The starting design was a 90-residue helical minibinder that sat against L-dopachrome isomerase from Opitutae, mainly through its second and third helices and neighboring loops. All structures and outcomes described here were computed, not measured.

Target sequence: MPLLNIKTNLSELSESDLMLIQDEGSQILSEEIGKSIDFVMVLCEAGRNIYFSANASEPAAFIEIKNVGALSSSLSSSITQKLSSLLERVLSIPPSRCYLEFQESERHLWGWNGKTFAS

Starting binder sequence: SFPGLSPDQRRLMEAIEQILRKFSIRGVERQLENLQENGIDEFLDWAAEELAFKGLDVDEIADAMSPGEKEIFAQNAIALLERILREKRQ

Modelled complex:
Amino acid sequence: MPLLNIKTNLSELSESDLMLIQDEGSQILSEEIGKSIDFVMVLCEAGRNIYFSANASEPAAFIEIKNVGALSSSLSSSITQKLSSLLERVLSIPPSRCYLEFQESERHLWGWNGKTFAS
Amino acid sequence: SFPGLSPDQRRLMEAIEQILRKFSIRGVERQLENLQENGIDEFLDWAAEELAFKGLDVDEIADAMSPGEKEIFAQNAIALLERILREKRQ
Repeated sequence: MPLLNIKTNLSELSESDLMLIQDEGSQILSEEIGKSIDFVMVLCEAGRNIYFSANASEPAAFIEIKNVGALSSSLSSSITQKLSSLLERVLSIPPSRCYLEFQESERHLWGWNGKTFAS
Repeated sequence: SFPGLSPDQRRLMEAIEQILRKFSIRGVERQLENLQENGIDEFLDWAAEELAFKGLDVDEIADAMSPGEKEIFAQNAIALLERILREKRQ
């Protein structure tokens, strides 16, 4: 039930870069959150208009991490460091131009397979 | 073995064990922390999510547990998590 959503102003991503982001991004979330990788969804969007620090041309990204359940401060710090390093290594996006936002959700606010996760 | 569990609770614990044994050390540590910090109901919610593909009705089993049964289940889960961590760290 974790979501990794990445938006970047890079005009396109190569197939190999996209594969690395998807594979390593989902592994990071699975291990850090302690959930099966089978339930991790990764969205990745290139070609977005991003204006940050009066600059629309230098590489940038906005990353959303959503999870059903807790996202502690230590967890969000660890994920921030690992995802920023991943984007810098694979996409050459500087960490100083990456925003990450974390969102906890209740089970009744997520649906899968025609139902919510509510008990 | 899992002392003090009903047959349904034992089946649930065995399914949880199979999932946890596929996790990395980090993933198992995270779930031990979740159980200890957030309690047994949050851990059972996690199990319900993880076993959604397996057709086991975790919520039904958890709802049938008394508070005392949940305490015994939590003790077994902590022991399981600690045992798996010892094995993976060798």

Much of the binder gathered around target residues Glu31 to Ser36, where a helix ran into a loop. Binder Arg26 and Arg30 formed salt bridges with target Glu32, while binder Phe23, Gln31, Trp46, Glu49 and Glu50 surrounded the loop. Elsewhere, binder Phe53 lay against two aromatic side chains, and binder Asp45 and Asp59 paired with target Arg107. Each new design was made from, and compared with, the best so far, called the template.

The first design had tyrosine in place of Phe53, in the loop after helix 3. The change was predicted to help binding. Phenylalanine had rested against target Phe39 and Trp112, whereas tyrosine only grazed Trp112. A hydroxyl makes the ring more comfortable near water, but the contacts did not explain the gain. Tyr53 was carried forward.

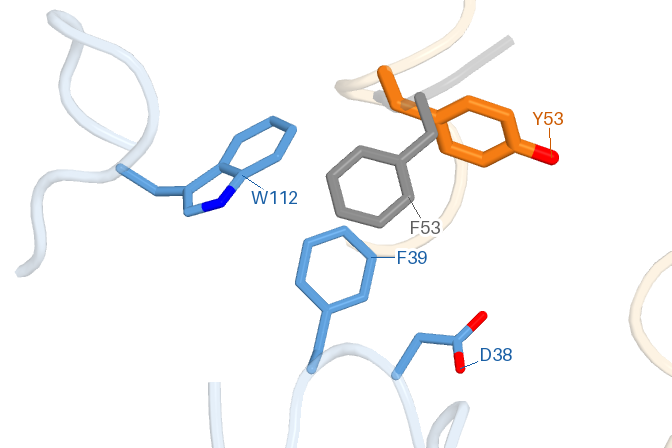
Tyrosine (orange) in place of binder Phe53 (gray), with target Asp38, Phe39 and Trp112 in blue. Throughout, dashed lines are the polar contacts of just the one model drawn; the discussion ignores those that don't recur across predictions.

With tyrosine in place of Asp59, in helix 4, the computed effect on binding was unfavorable. The salt bridge to target Arg107 gave way to a hydrogen bond with the backbone of target Phe117 and contact with Ser119. Binder Glu42 and Glu49 took up pairing with the arginine, but apparently could not make up for the aspartate and for packing lost nearby. The template kept Asp59.

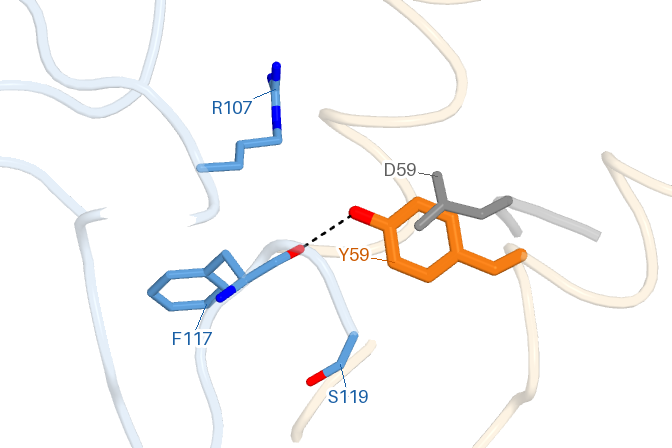
Tyrosine in place of binder Asp59, with target Arg107, Phe117 and Ser119.

After valine was put in place of Arg30, in helix 2, predicted binding was about the same. Arginine had held target Glu32 by a salt bridge and a backbone hydrogen bond, and had lain along Ile33, Gly34 and Leu75. Valine reached only Gly34. The arginine's interactions may have done little more than repay the cost of ordering a long, charged side chain and removing its water. Arg30 stayed.

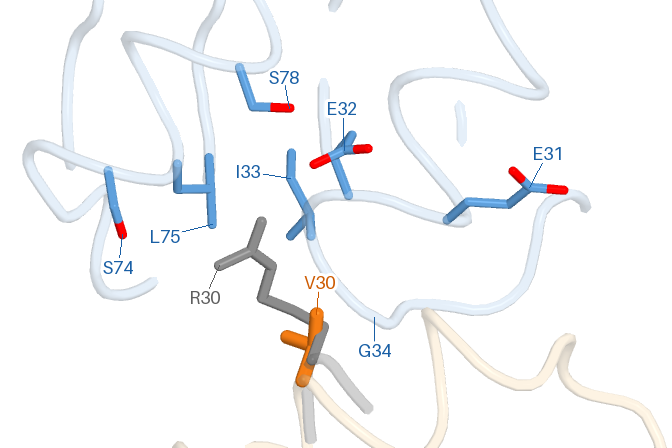
Valine in place of binder Arg30, with target residues including Glu32, Ile33, Gly34 and Leu75.

In the design with glutamine in place of Gly27, also in helix 2, modelled recognition of the target was better. Glycine, lacking a side chain, had scarcely reached target Glu31 and Gly34. Glutamine packed against both and against target Ser30, hydrogen-bonding to that serine and to the backbones of Ser30 and Lys35. Binder Ser24 also gained a hydrogen bond to target Glu31. The amide probably filled a polar gap, and replacing glycine may have steadied the helix. Gln27 joined the template.

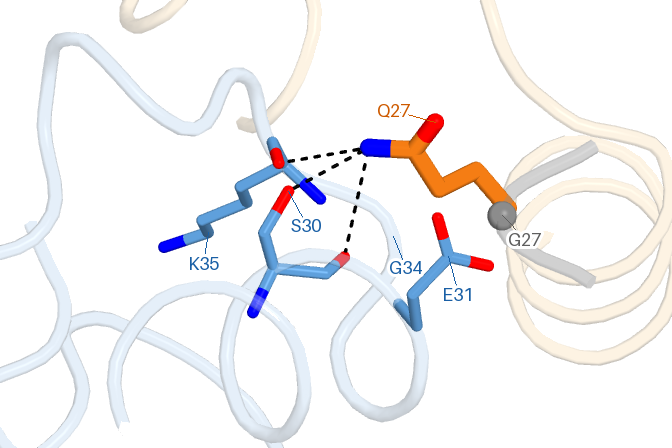
Glutamine in place of binder Gly27, with target Ser30, Glu31, Gly34 and Lys35.

A design with alanine in place of Glu50, in helix 3, was expected to bind far less tightly than the template. Glutamate had lain against target Lys35 and Ser36 and hydrogen-bonded to both the backbone and the side chain of the serine. Alanine merely brushed target Phe39. A methyl group cannot accept hydrogen bonds, so the change probably removed an anchor on the target loop. It was discarded.

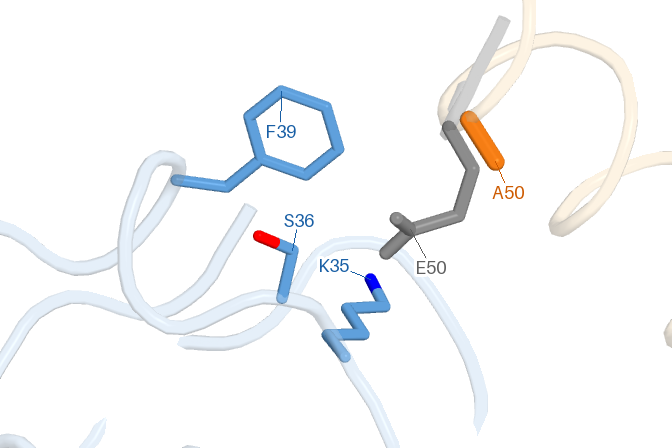
Alanine in place of binder Glu50, with target Lys35, Ser36 and Phe39.

Leucine in place of Phe23, in the loop before helix 2, was predicted to hurt binding severely. The ring had covered target Gly34 and Lys35, but leucine made only glancing contact with Ser36. Binder Glu49 and Glu50 lost some packing too. Although both side chains are hydrophobic, a broad, flat ring seemed better able to lie on the exposed backbone around a glycine and support its neighbors. Phe23 was retained.

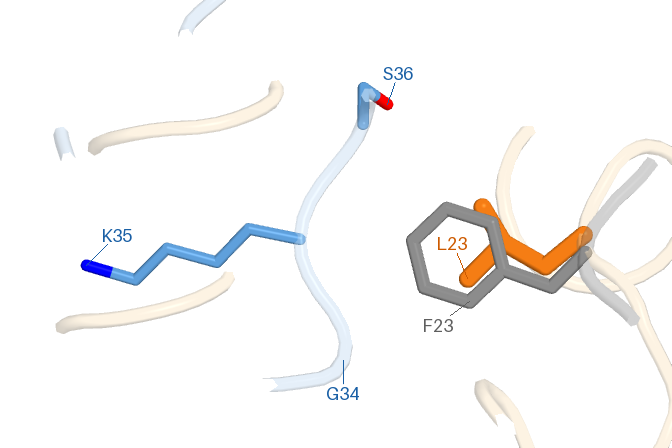
Leucine in place of binder Phe23, with target Gly34, Lys35 and Ser36.

Glutamate in place of Tyr53 had a roughly neutral effect on computed binding. In this template the tyrosine touched both Phe39 and Trp112 of the target, and glutamate kept only the Trp112 contact. This loop position therefore appeared not to require an aromatic ring, despite its aromatic neighbors. With no gain, the template kept Tyr53.

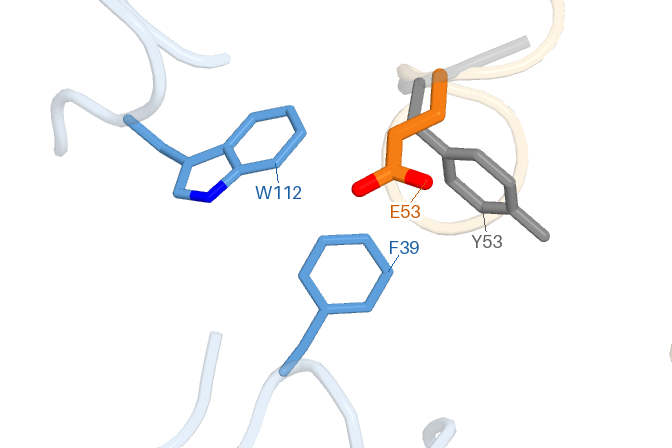
Glutamate in place of binder Tyr53, with target Phe39 and Trp112.

With asparagine in place of Glu50, predicted binding was much weaker. Asparagine still hydrogen-bonded to the backbone of target Ser36, but lost the bond to its hydroxyl and the packing against Lys35 and Ser36. Taken with the alanine result, this suggested that polarity alone was insufficient, and that the site needed glutamate's reach, its charge, or both. Glu50 remained.

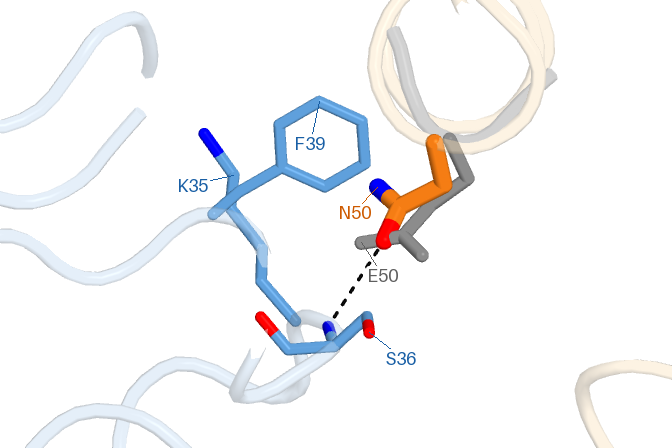
Asparagine in place of binder Glu50, with target Lys35, Ser36 and Phe39.

In the design with asparagine in place of Asp45, in helix 3, modelled recognition was essentially intact. The salt bridge to target Arg107 became a hydrogen bond, and packing against the arginine persisted. A few contacts elsewhere slipped, including the bond from binder Glu42 to the backbone of target Ala70. The charge at position 45 seemed dispensable, but the change was not adopted.

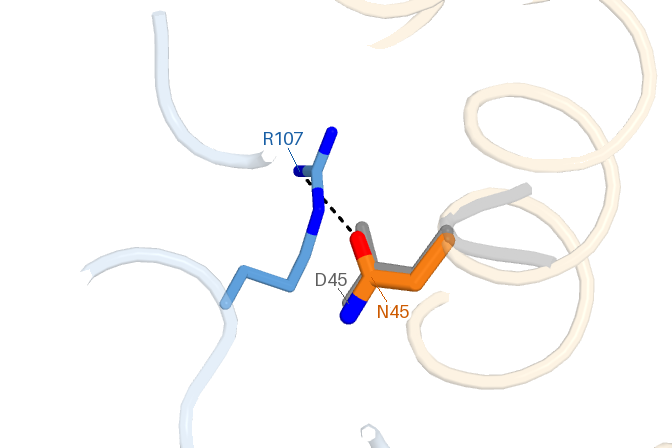
Asparagine in place of binder Asp45, with target Arg107.

A design with tryptophan in place of Asp45 was expected to bind about as tightly as the template. The indole gave up the salt bridge but still lay against target Arg107, as aromatic rings often do with arginine. Three quite different side chains had now kept that packing and fared alike, which pointed to a tolerant position. The template was unchanged.

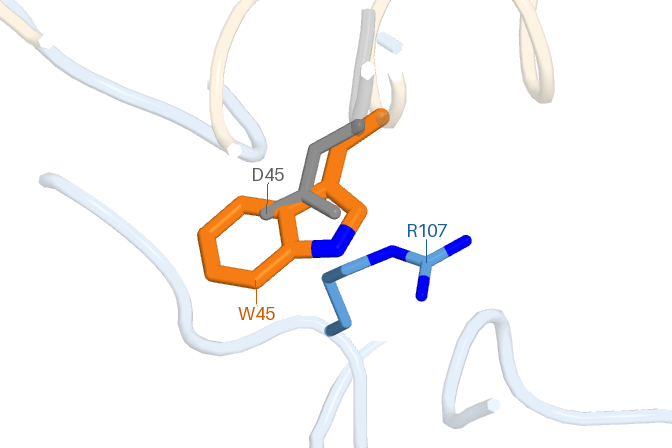
Tryptophan in place of binder Asp45, with target Arg107.

The next design combined asparagine in place of Gln31, lysine in place of Glu50 and tryptophan in place of Asp59. Together the changes were predicted to hurt binding greatly. The original residues had bonded to the target's Gly34 backbone, Ser36 and Arg107, respectively. The new binder could not be placed reliably, so its contacts were unknown. Reversing a charge beside target Lys35 was a plausible cause, but could not be separated from the other changes. None was kept.

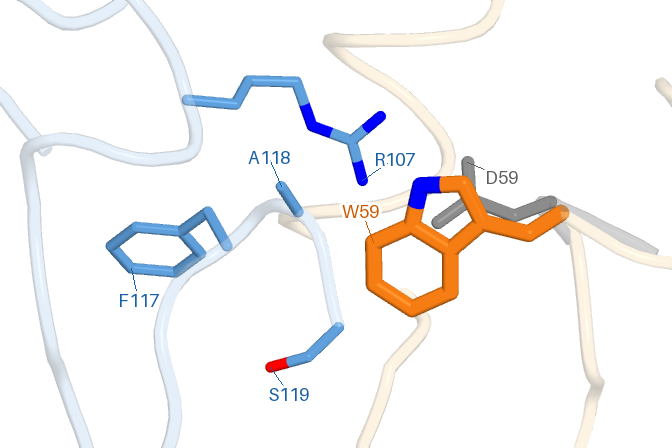
Tryptophan in place of binder Asp59, laid onto the earlier design's pose, with target Arg107, Phe117, Ala118 and Ser119.

For leucine in place of Arg30, glutamate in place of Asn38 and aspartate in place of Glu50, the combined effect on computed binding was strongly unfavorable. In the template, these positions had paired with target Glu32, skimmed Ala70 and held Ser36, respectively. Again, no trustworthy bound arrangement emerged. Aspartate keeps glutamate's charge but is one carbon shorter, so lost reach may have mattered, though the two changes in helix 2 could also have contributed. The design was set aside.

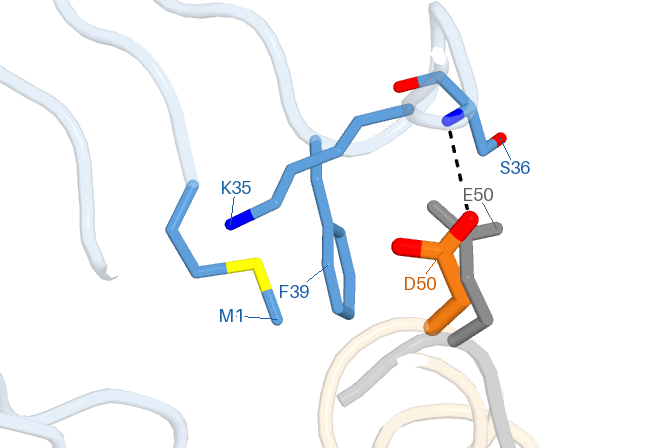
Aspartate in place of binder Glu50, with target Met1, Lys35, Ser36 and Phe39.

After alanine was put in place of Asp59, predicted binding was weaker. The salt bridge to target Arg107 vanished, and alanine found no lasting contact. Binder Glu49 again paired with the arginine without making good the loss. Since a small replacement and the much larger tyrosine both fared worse, the missing carboxylate was the likeliest explanation. Asp59 stayed.

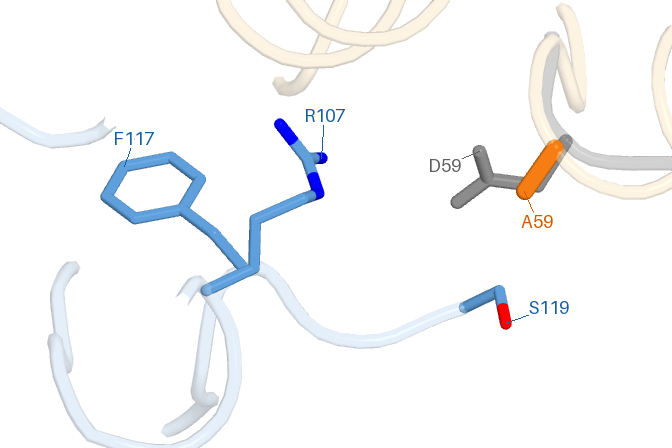
Alanine in place of binder Asp59, with target Arg107, Phe117 and Ser119.

With aspartate in place of Trp46, phenylalanine in place of Glu49 and leucine in place of Ala52, in and just after helix 3, modelled recognition was poorer. Position 46 traded its packing and its hydrogen bond to the target's Gly34 backbone for a salt bridge with Lys35. Position 49 lost its own bridge to that lysine while adding contact with target Arg107, and the leucine settled against target Trp112 and Phe117. Binder Phe23, Gln27 and Glu50 each lost a contact. The added hydrophobic surface apparently did not offset a looser hold around the target loop, and the changes were dropped.

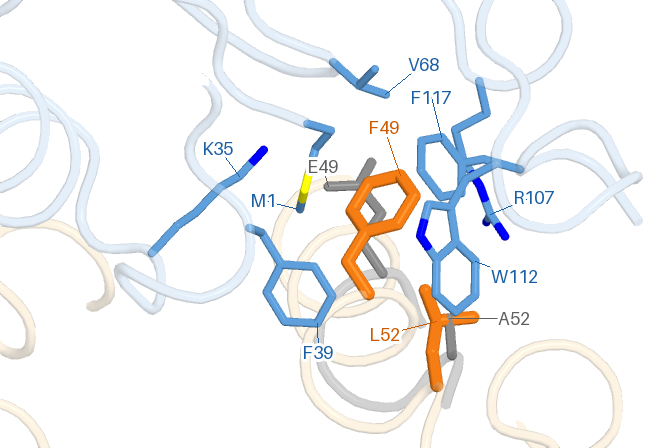
Phenylalanine in place of binder Glu49 and leucine in place of Ala52, with target residues including Lys35, Arg107, Trp112 and Phe117.

A design with methionine in place of Phe23, threonine in place of Ser24 and glutamate in place of Tyr53, all in loops, was expected to bind far less tightly than the template. Methionine touched target Lys35 but no longer Gly34. Threonine preserved the hydrogen bond to target Glu31 and added packing, while glutamate again kept target Trp112 but not Phe39. The earlier single changes made loss of the Phe23 ring the leading suspect, although this design did not isolate it. The template stood.

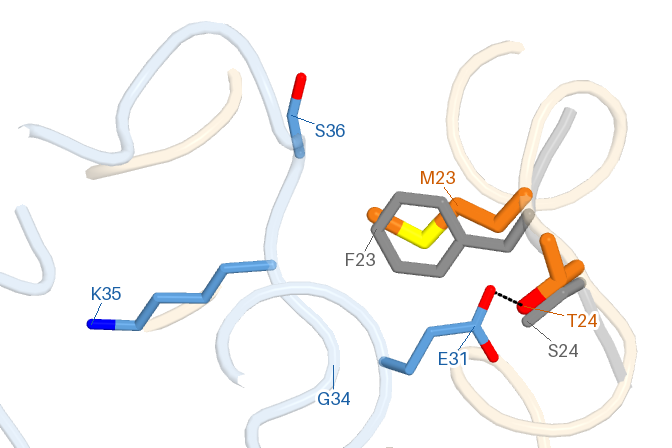
Methionine in place of binder Phe23 and threonine in place of Ser24, with target Glu31, Gly34, Lys35 and Ser36.

Another design had phenylalanine in place of Asn38, asparagine in place of Asp45 and asparagine in place of Asp57. These changes were predicted to help binding. Where binder Asn38 had hardly met target Ala70, the larger ring lay against both Ala70 and Ser72. Binder Asn45 hydrogen-bonded to target Arg107, and loop position 57 made no persistent contact in either form. Binder Arg30 gained packing and a hydrogen bond to target Ser72. Because Asn45 alone had been neutral, the ring was an attractive explanation, but removing two negative charges might also have counted. All three changes entered the template.

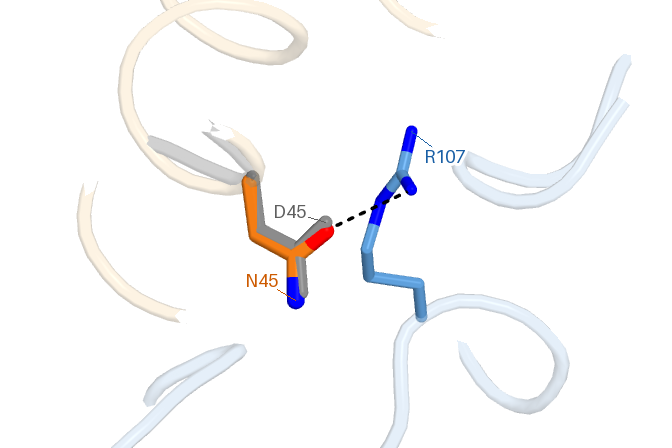
Asparagine in place of binder Asp45, one of three changes made together, with target Arg107.

Lysine in place of Leu56, in the loop before helix 4, had an approximately neutral effect on computed binding. Neither side chain kept steady contact with the target, which probably explained why exchanging a hydrophobic group for a charge mattered so little. Leu56 was kept.

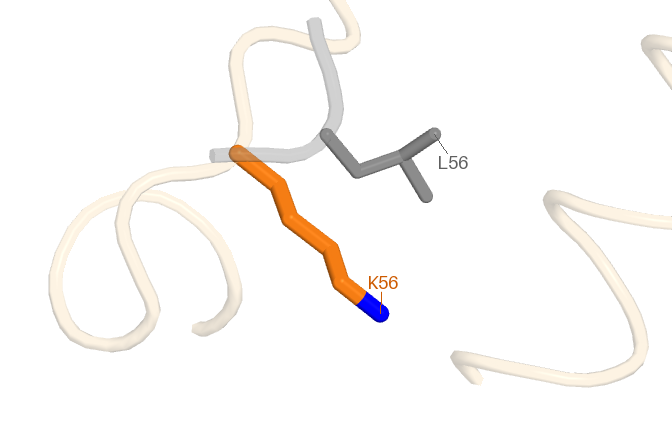
Lysine in place of binder Leu56, with no target residue near enough to be drawn.

The best design overall thus carried Gln27, Phe38, Asn45, Tyr53 and Asn57. It was predicted to bind far better than the starting design, and its interface was modelled with confidence.

Final binder sequence: SFPGLSPDQRRLMEAIEQILRKFSIRQVERQLENLQEFGIDEFLNWAAEELAYKGLNVDEIADAMSPGEKEIFAQNAIALLERILREKRQ

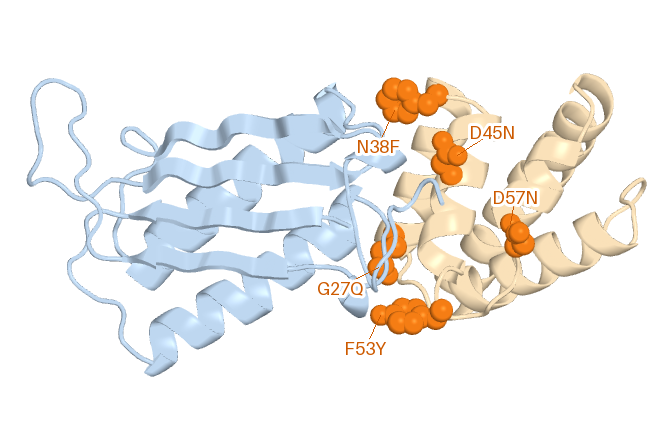
The whole final complex, with the target in pale blue, the binder in pale orange and the side chains that differ from the start as orange spheres.

Above all, the predictions favored a close fit around the target's Ser30 to Ser36. On the binder, this meant a flat aromatic ring at position 23, glutamine at 27 to supply hydrogen bonds, and glutamate at 50 to hold target Ser36. They also favored aspartate at 59, opposite target Arg107. Binder Trp46 and Glu49 appeared worth keeping, and phenylalanine at 38 worth adding, though that evidence came only from combined changes. Tyrosine was preferred to phenylalanine at 53, where glutamate later did about as well as tyrosine, and positions 30, 45 and 56 tolerated the single changes tried.

The changes to avoid, by these predictions, were shortening or neutralizing binder Glu50, exchanging the Phe23 ring for a nonaromatic side chain, and removing the Asp59 carboxylate. A salt bridge was not in itself proof of importance: binder Asp45 and Asp59 paired with the same target arginine, yet only the loss of Asp59 weakened predicted binding.